Researcher: The target is a DUF5348 domain-containing protein from Alicyclobacillus.

Target sequence: MQRAVLRYLKEYDRWVAEVGEEMFSLHCGEGFELHMGRRKVPCRIEMGRTWYVIMEDIPLVLMQNRTYRISIDL

Starting nanobody: DVQLVESGGGLVHPGGSLRLSCAASGRTSSLYSMGWFRQAPGKDREFVAAISVKEGLTYYADSVQGRFTISRDNDKNSVYLQMNSLKPEDTAVYYCAARTTKGLSRAPGGYNYWGRGTQVTVSS

Predicted starting complex, target first:
Amino acid sequence: MQRAVLRYLKEYDRWVAEVGEEMFSLHCGEGFELHMGRRKVPCRIEMGRTWYVIMEDIPLVLMQNRTYRISIDL
Amino acid sequence: DVQLVESGGGLVHPGGSLRLSCAASGRTSSLYSMGWFRQAPGKDREFVAAISVKEGLTYYADSVQGRFTISRDNDKNSVYLQMNSLKPEDTAVYYCAARTTKGLSRAPGGYNYWGRGTQVTVSS
């Protein structure tokens, strides 16, 4: 797993993971760990009517105007 | 393997436009993304723009954002760089590059194949 910055690209309606000088789009069903302070919380990204994540069995919509620190296997 | 051939370079006045083309041939099915870099005399090779083959996702250097547009024609295995509002500081040899691993990269080391380059000169 690599540390990345998760960002929403409005022009493409796509969440991307940025790692150094590289950028990778996320696809429906991909898992990652969301960093919340010292905790790393398992998540899976999904597409319904809009993008959402399943965080420990709870569906949530991430704020599109902020970035998130994650760990992801790319 | 993969060969990249750039074209469309030339001399243009400030404020002008040029369209660069890069034709890929060979084992093009192995490519995930393609991009453009540039190098002015005495300077390091600089990232300009990149595009993913399948998704059309694009990545631009801050210095060209809003002025340059990268696009791809999958049927012709070609990418294009539309350069508008050209400035003297855009003067450089422009290189096409192709990447065989996932994602897009701003680093030259992220690209496996390179063209020979095409000269763009912006001058009065």
């Amino acid at each position: 797993m690599q540390r990345a910055v998760l960002r929403y690209l409005k022009e493409y309606d796509r969440w991307v993971a940025e790692v150094g000088e590289e950028m990778f789009s996320l696809h429906c069903g991909e898992g990652f760990e969301l960093h919340m302070g010292r905790r790393k919380v398992p998540c899976r990204i999904e597409m319904g009517r809009t993008w959402y994540v399943i965080m420990e069995d709870i569906p949530l919509v991430l704020m599109q105007n902020r970035t998130y620190r994650i760990s992801i296997d790319l | 393997d993969v060969q990249l051939v750039e074209s469309g370079g030339g001399l243009v006045h400030p404020g002008g436009s040029l369209r660069l083309s890069c034709a890929a041939s060979g084992r093009t099915s192995s490519l995930y993304s393609m991009g453009w870099f540039r190098q002015a005399p005495g300077k390091d090779r600089e990232f300009v723009a990149a595009i993913s083959v399948k998704e059309g996702l694009t990545y631009y250097a801050d210095s060209v954002q809003g002025r340059f547009t990268i696009s791809r024609d999958n049927d012709k295995n070609s990418v294009y760089l539309q350069m508008n509002s050209l400035k003297p500081e855009d003067t450089a040899v422009y290189y096409c590059a192709a990447r065989t691993t996932k994602g897009l990269s701003r680093a030259p080391g992220g690209y496996n194949y390179w063209g020979r380059g095409t000269q763009v000169t912006v001058s009065s």

Modeller: All structures and changes in binding here are predictions, not measurements.

Researcher: Numbering sequentially along each chain, the first nanobody mutant has G103->F and P108->R in CDR3. G103 grazes target M23 and F24, while P108 has no lasting contact. What happens?

Modeller: Computed binding drops sharply, and no reliable bound structure emerges. A ring may not fit where glycine sits, though either substitution could be responsible.

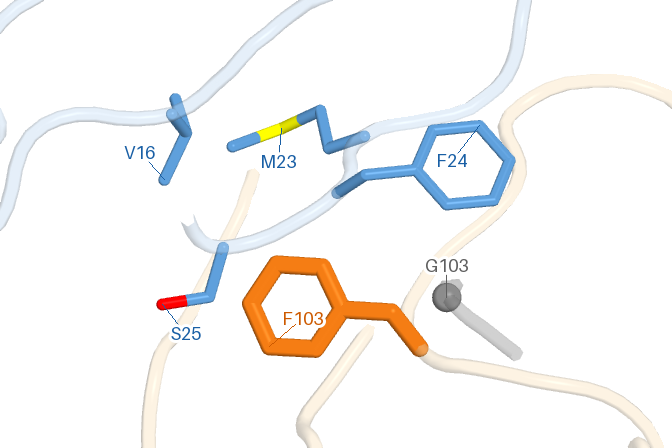
G103->F near target M23 and F24, with the old side chain gray, the new one orange and target residues blue. Here and below, any dashes link polar atoms that lie close in one sampled model; the text goes by what most predictions agree on, which may be fewer bonds.

Researcher: What about G103->K with L104->I? L104 forms a backbone-to-backbone hydrogen bond with target M23.

Modeller: The pair is predicted to be strongly deleterious, leaving the pose uncertain. Isoleucine can make the same backbone bond, but its branching or the lysine's bulk might distort the loop.

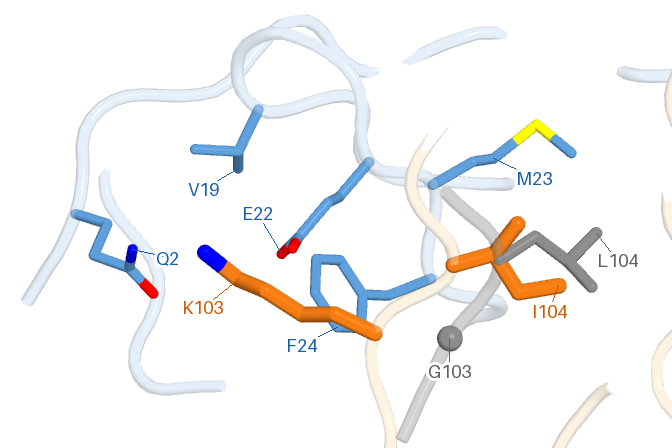
G103->K and L104->I, overlaid on the earlier pose, near target E22, M23 and F24.

Researcher: And L104->D with T58->R? T58, in CDR2, hydrogen-bonds to target Y12.

Modeller: These are expected to reduce affinity greatly, with no dependable placement. Arginine may overshoot Y12, and aspartate may be unwelcome near the target's acidic E21 and E22.

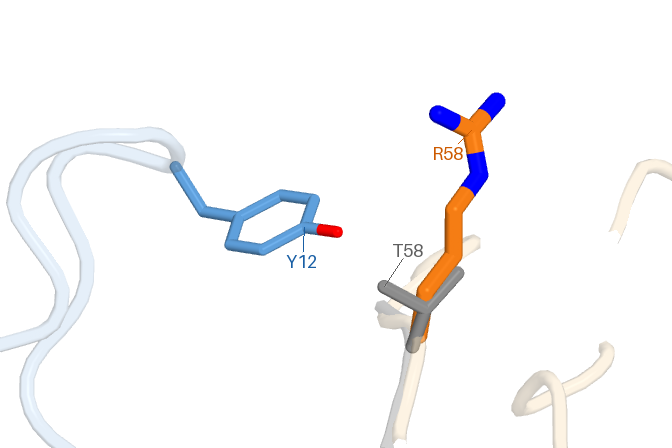
T58->R, overlaid on the earlier pose, beside target Y12.

Researcher: Next are Y59->Q and R99->W. Y59, in CDR2, rests against target M23, and R99, in CDR3, forms a salt bridge with target E22.

Modeller: Computed binding goes far down, and the docking is unresolved. Glutamine is a more polar neighbour for methionine, and tryptophan cannot form the salt bridge, so both may contribute.

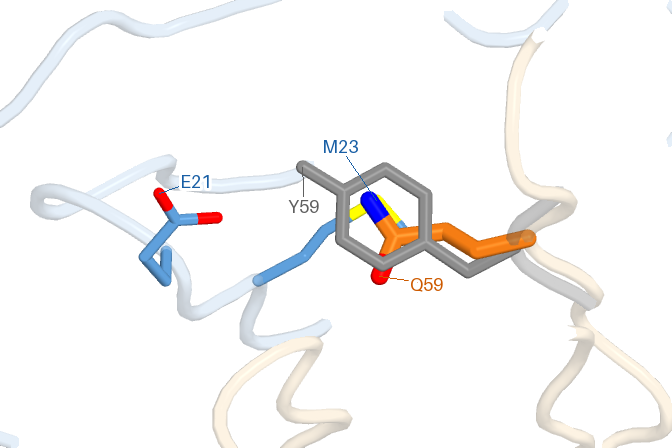
Y59->Q near target E21 and M23.

Researcher: How does G103->R fare with E55->G? E55, in CDR2, hydrogen-bonds to target S25 and H27.

Modeller: This is predicted to weaken binding severely, without a trustworthy pose. Glycine gives up E55's polar group, while arginine may crowd position 103.

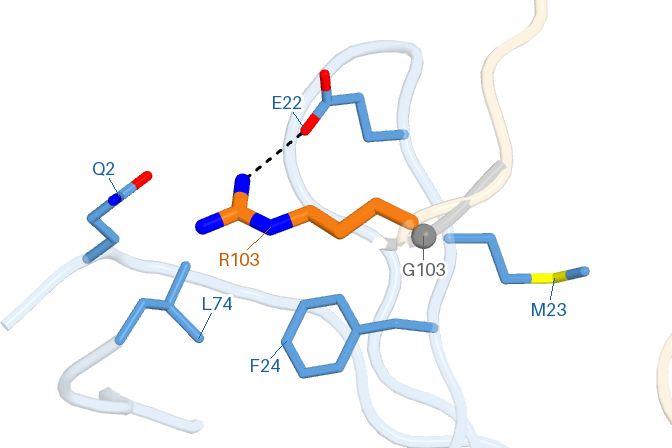
G103->R near target E22, M23 and F24.

Researcher: Consider L57->I and K102->R. L57, in CDR2, lies against target Y12 and M23, and K102, in CDR3, against target F24.

Modeller: Together they are predicted to be beneficial and become the working design. I57 touches target Y12 and R14. R102 stays on F24, adding a hydrogen bond to target S25's backbone and a salt bridge with target E30. Arginine's broad charged tip plausibly explains the gain, despite nanobody E55 losing its hydrogen bonds, but isoleucine may share the credit.

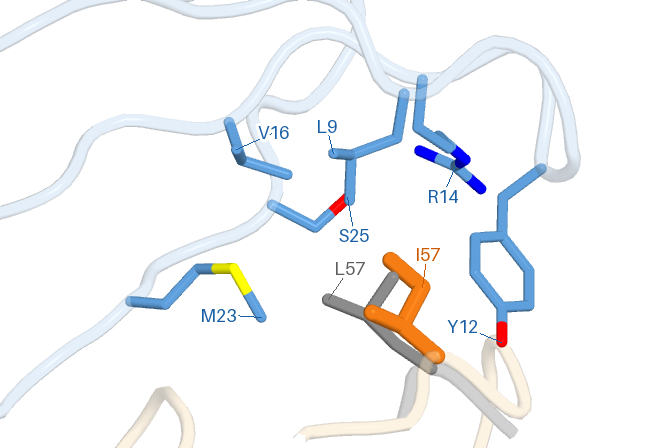
L57->I near target L9, Y12, R14 and M23.

Researcher: On that design, what do T58->L and R106->Y do? T58 has side-chain and backbone hydrogen bonds to target Y12. R106, in CDR3, holds target E21 through packing, a backbone bond and a salt bridge.

Modeller: Computed binding goes down. L58 leans on Y12 and keeps the backbone bond but loses the hydroxyl's. Y106 retains the packing and backbone bond, trading the salt bridge for a hydrogen bond to target E18. Nanobody E55 reconnects with target H27, but the gains apparently fall short of the losses.

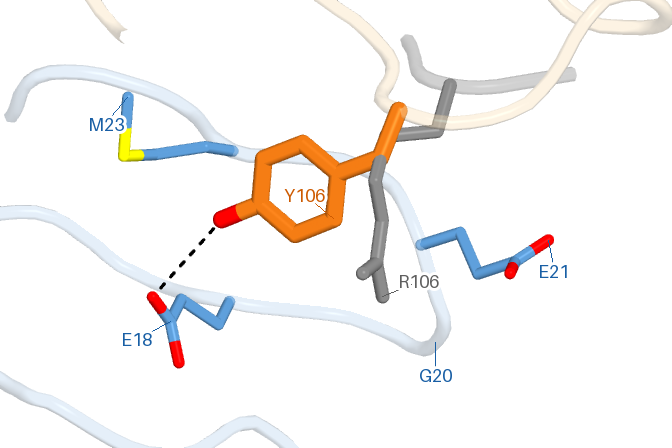
R106->Y near target E18 and E21.

Researcher: What if T58->E accompanies R102->Y, replacing the side chains that engage target Y12 and target F24, S25 and E30, respectively?

Modeller: Expect a large drop in affinity. E58 keeps only the backbone bond to Y12. Y102 contacts target F24 and H27 and hydrogen-bonds to S25, as does nanobody E55. The E30 salt bridge is gone, however, and that charge pairing may matter more than the added contacts.

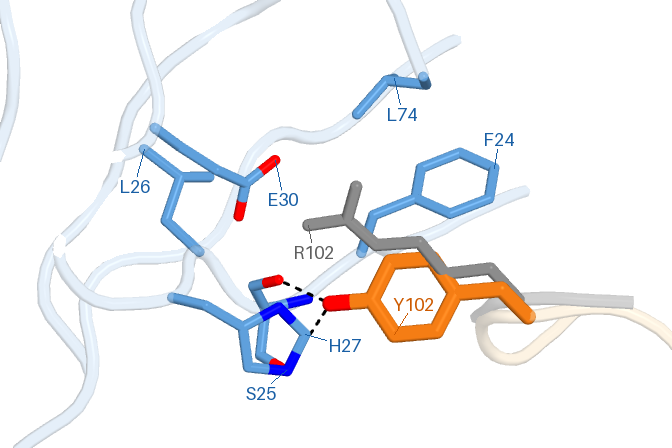
R102->Y near target F24, S25, H27 and E30.

Researcher: Now take Y59->I and A107->L. Y59 sits against target M23, and A107, in CDR3, against target E21.

Modeller: They are predicted to strengthen binding, and both join the working design. Each keeps its partner, although nanobody R106 loses its salt bridge with E21. Isoleucine may fit methionine more snugly, and leucine may cover more of glutamate's carbon stem, but the contacts alone don't explain the improvement.

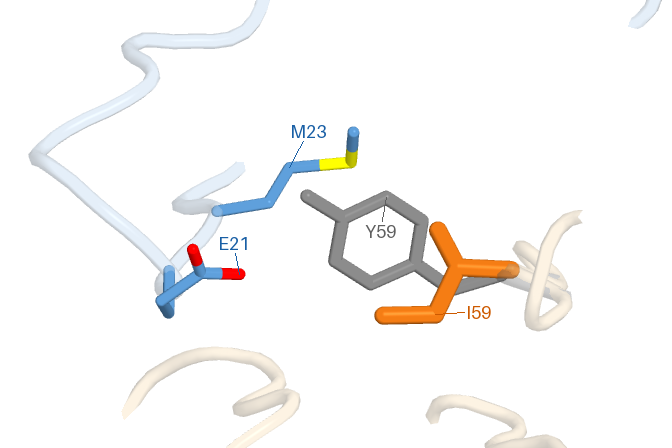
Y59->I near target E21 and M23.

Researcher: What about G56->R and R106->L? G56, in CDR2, just brushes target Y12, while R106 retains its packing and backbone bond with target E21.

Modeller: The predicted effect is strongly deleterious. R56 still only brushes Y12, and L106 preserves the E21 contacts, so the cause is unclear. The loop may need glycine's flexibility, or the acidic patch may favor a positive charge nearby.

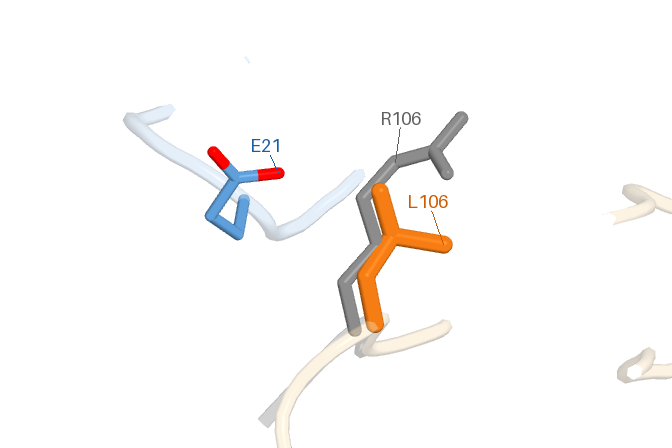
R106->L beside target E21.

Researcher: And R99->E with L107->F? R99 pairs with target E22, and L107 rests on target E21.

Modeller: Computed binding plunges, with no convincing complex. The charge reversal probably turns attraction to E22 into repulsion, and phenylalanine could also be too bulky.

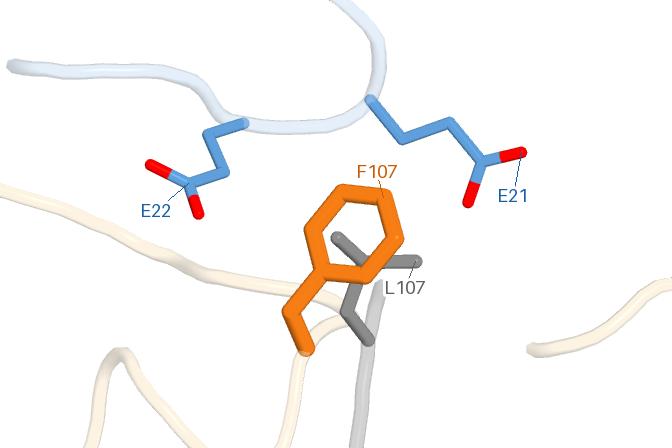
L107->F near target E21 and E22.

Researcher: How about I57->V and I59->L? I57 now touches target L9 and Y12, and I59 touches target M23.

Modeller: The pair is predicted to be roughly neutral, so the working design stays. V57 keeps Y12 but loses L9, and L59 keeps M23. Nanobody E55 gains contacts with target R14 and H27, while nanobody T58 exchanges its backbone bond to Y12 for packing. Similar aliphatic side chains seem tolerated here.

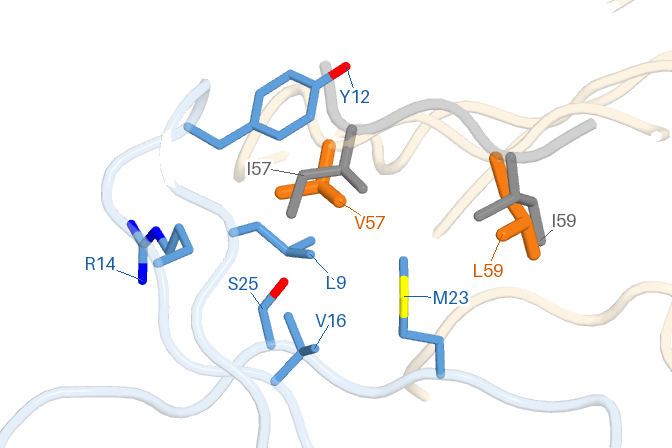
I57->V and I59->L near target L9, Y12 and M23.

Researcher: Next come G56->Y and G110->T. G56 skims target Y12, and G110, in CDR3, skims target E22.

Modeller: These are expected to reduce affinity substantially. Y56 gains no real hold on Y12, and T110 has no persistent contact. So little changes at the interface that the cost may lie in loop shape, since glycine permits backbone angles other residues resist.

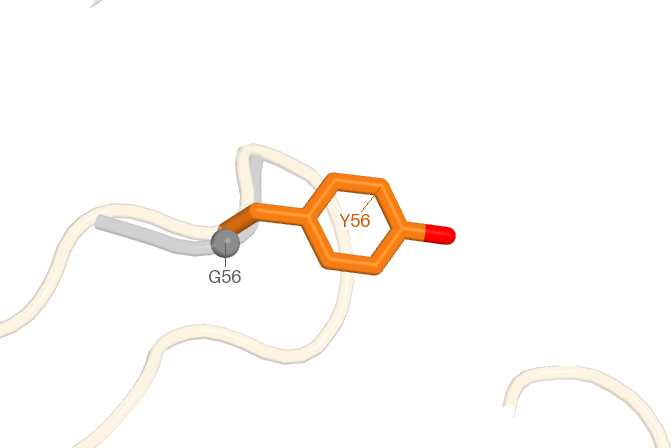
G56->Y, with no target residue close enough to be drawn.

Researcher: What happens with R99->W and R102->L? The former arginine pairs with target E22, and the latter engages target F24, S25 and E30.

Modeller: Binding is predicted to weaken greatly, and the nanobody has no well-defined placement. Neither replacement is charged, so losing the salt bridges is a likely cause.

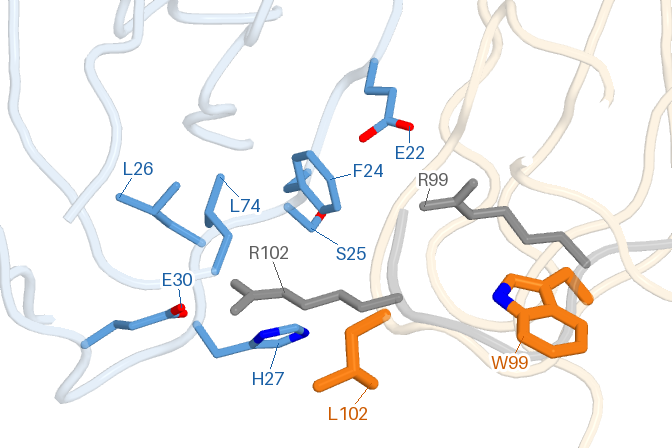
R99->W and R102->L near target E22, F24, S25 and E30.

Researcher: And R102->Q with G110->L, at the same F24, S25 and E30 patch and the slight contact with target E22?

Modeller: Computed binding again falls steeply, with an uncertain pose. Glutamine can hydrogen-bond but offers E30 no charge, and leucine may strain the loop at 110.

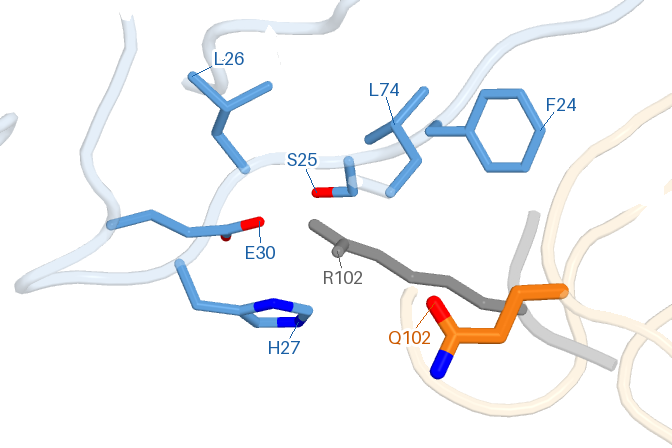
R102->Q near target F24, S25 and E30.

Researcher: What about E55->D and G103->N? E55 now lies against target S25, and G103 still grazes target M23 and F24.

Modeller: The mutant is predicted to be highly deleterious, with no credible docking. Aspartate keeps the charge but shortens the reach, and even asparagine may be too much at 103.

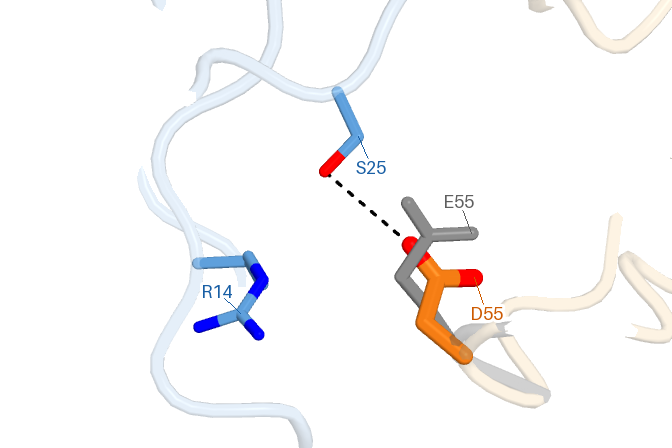
E55->D near target R14 and S25.

Researcher: And I57->V, at the contact with target L9 and Y12, combined with G103->W beside target M23 and F24?

Modeller: Expected affinity drops heavily, and no reliable pose remains. Valine at 57 is tolerated alongside I59->L, so tryptophan is the likelier culprit, perhaps through crowding.

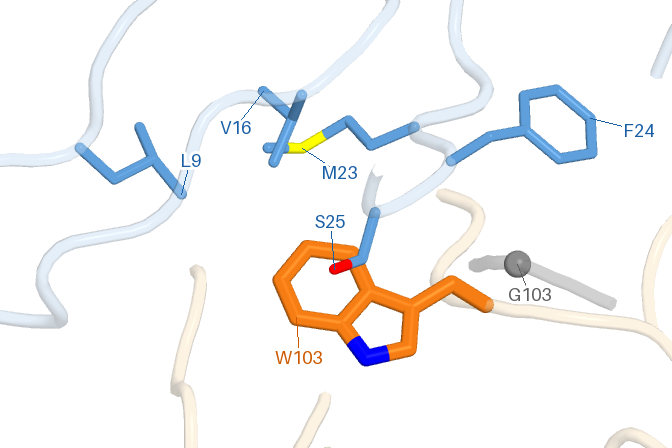
G103->W near target V16, M23 and F24.

Researcher: Which design is best overall?

Modeller: The one carrying L57->I, Y59->I, K102->R and A107->L. It is predicted to bind far more strongly than the start, with a confidently modelled interface.

Final nanobody: DVQLVESGGGLVHPGGSLRLSCAASGRTSSLYSMGWFRQAPGKDREFVAAISVKEGITIYADSVQGRFTISRDNDKNSVYLQMNSLKPEDTAVYYCAARTTRGLSRLPGGYNYWGRGTQVTVSS

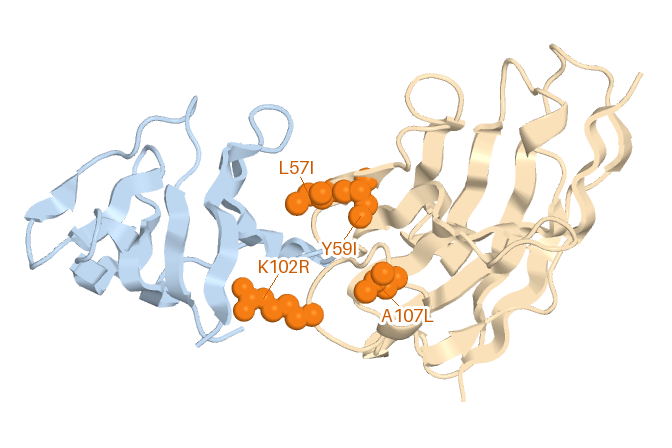
The final complex, with the target pale blue, the nanobody pale orange and the substituted side chains as orange spheres.

Researcher: What does this target want from a binder?

Modeller: The predictions favor a CDR3 that runs along the target's strand, with nanobody L104 and R106 making backbone bonds to target M23 and E21. They favor arginine at 99 for target E22, arginine at 102 for target F24, S25 and E30, and leucine at 107 against E21. In CDR2, they favor aliphatic side chains at 57, against target L9 and Y12, and at 59, against M23, with threonine at 58 hydrogen-bonding to Y12.

They argue against removing the charge at 99, 102 or 106, and against replacing the glycines at 56, 110 and especially 103, where slight contact need not mean spare room. Because all substitutions come in pairs, each single-position preference remains an inference.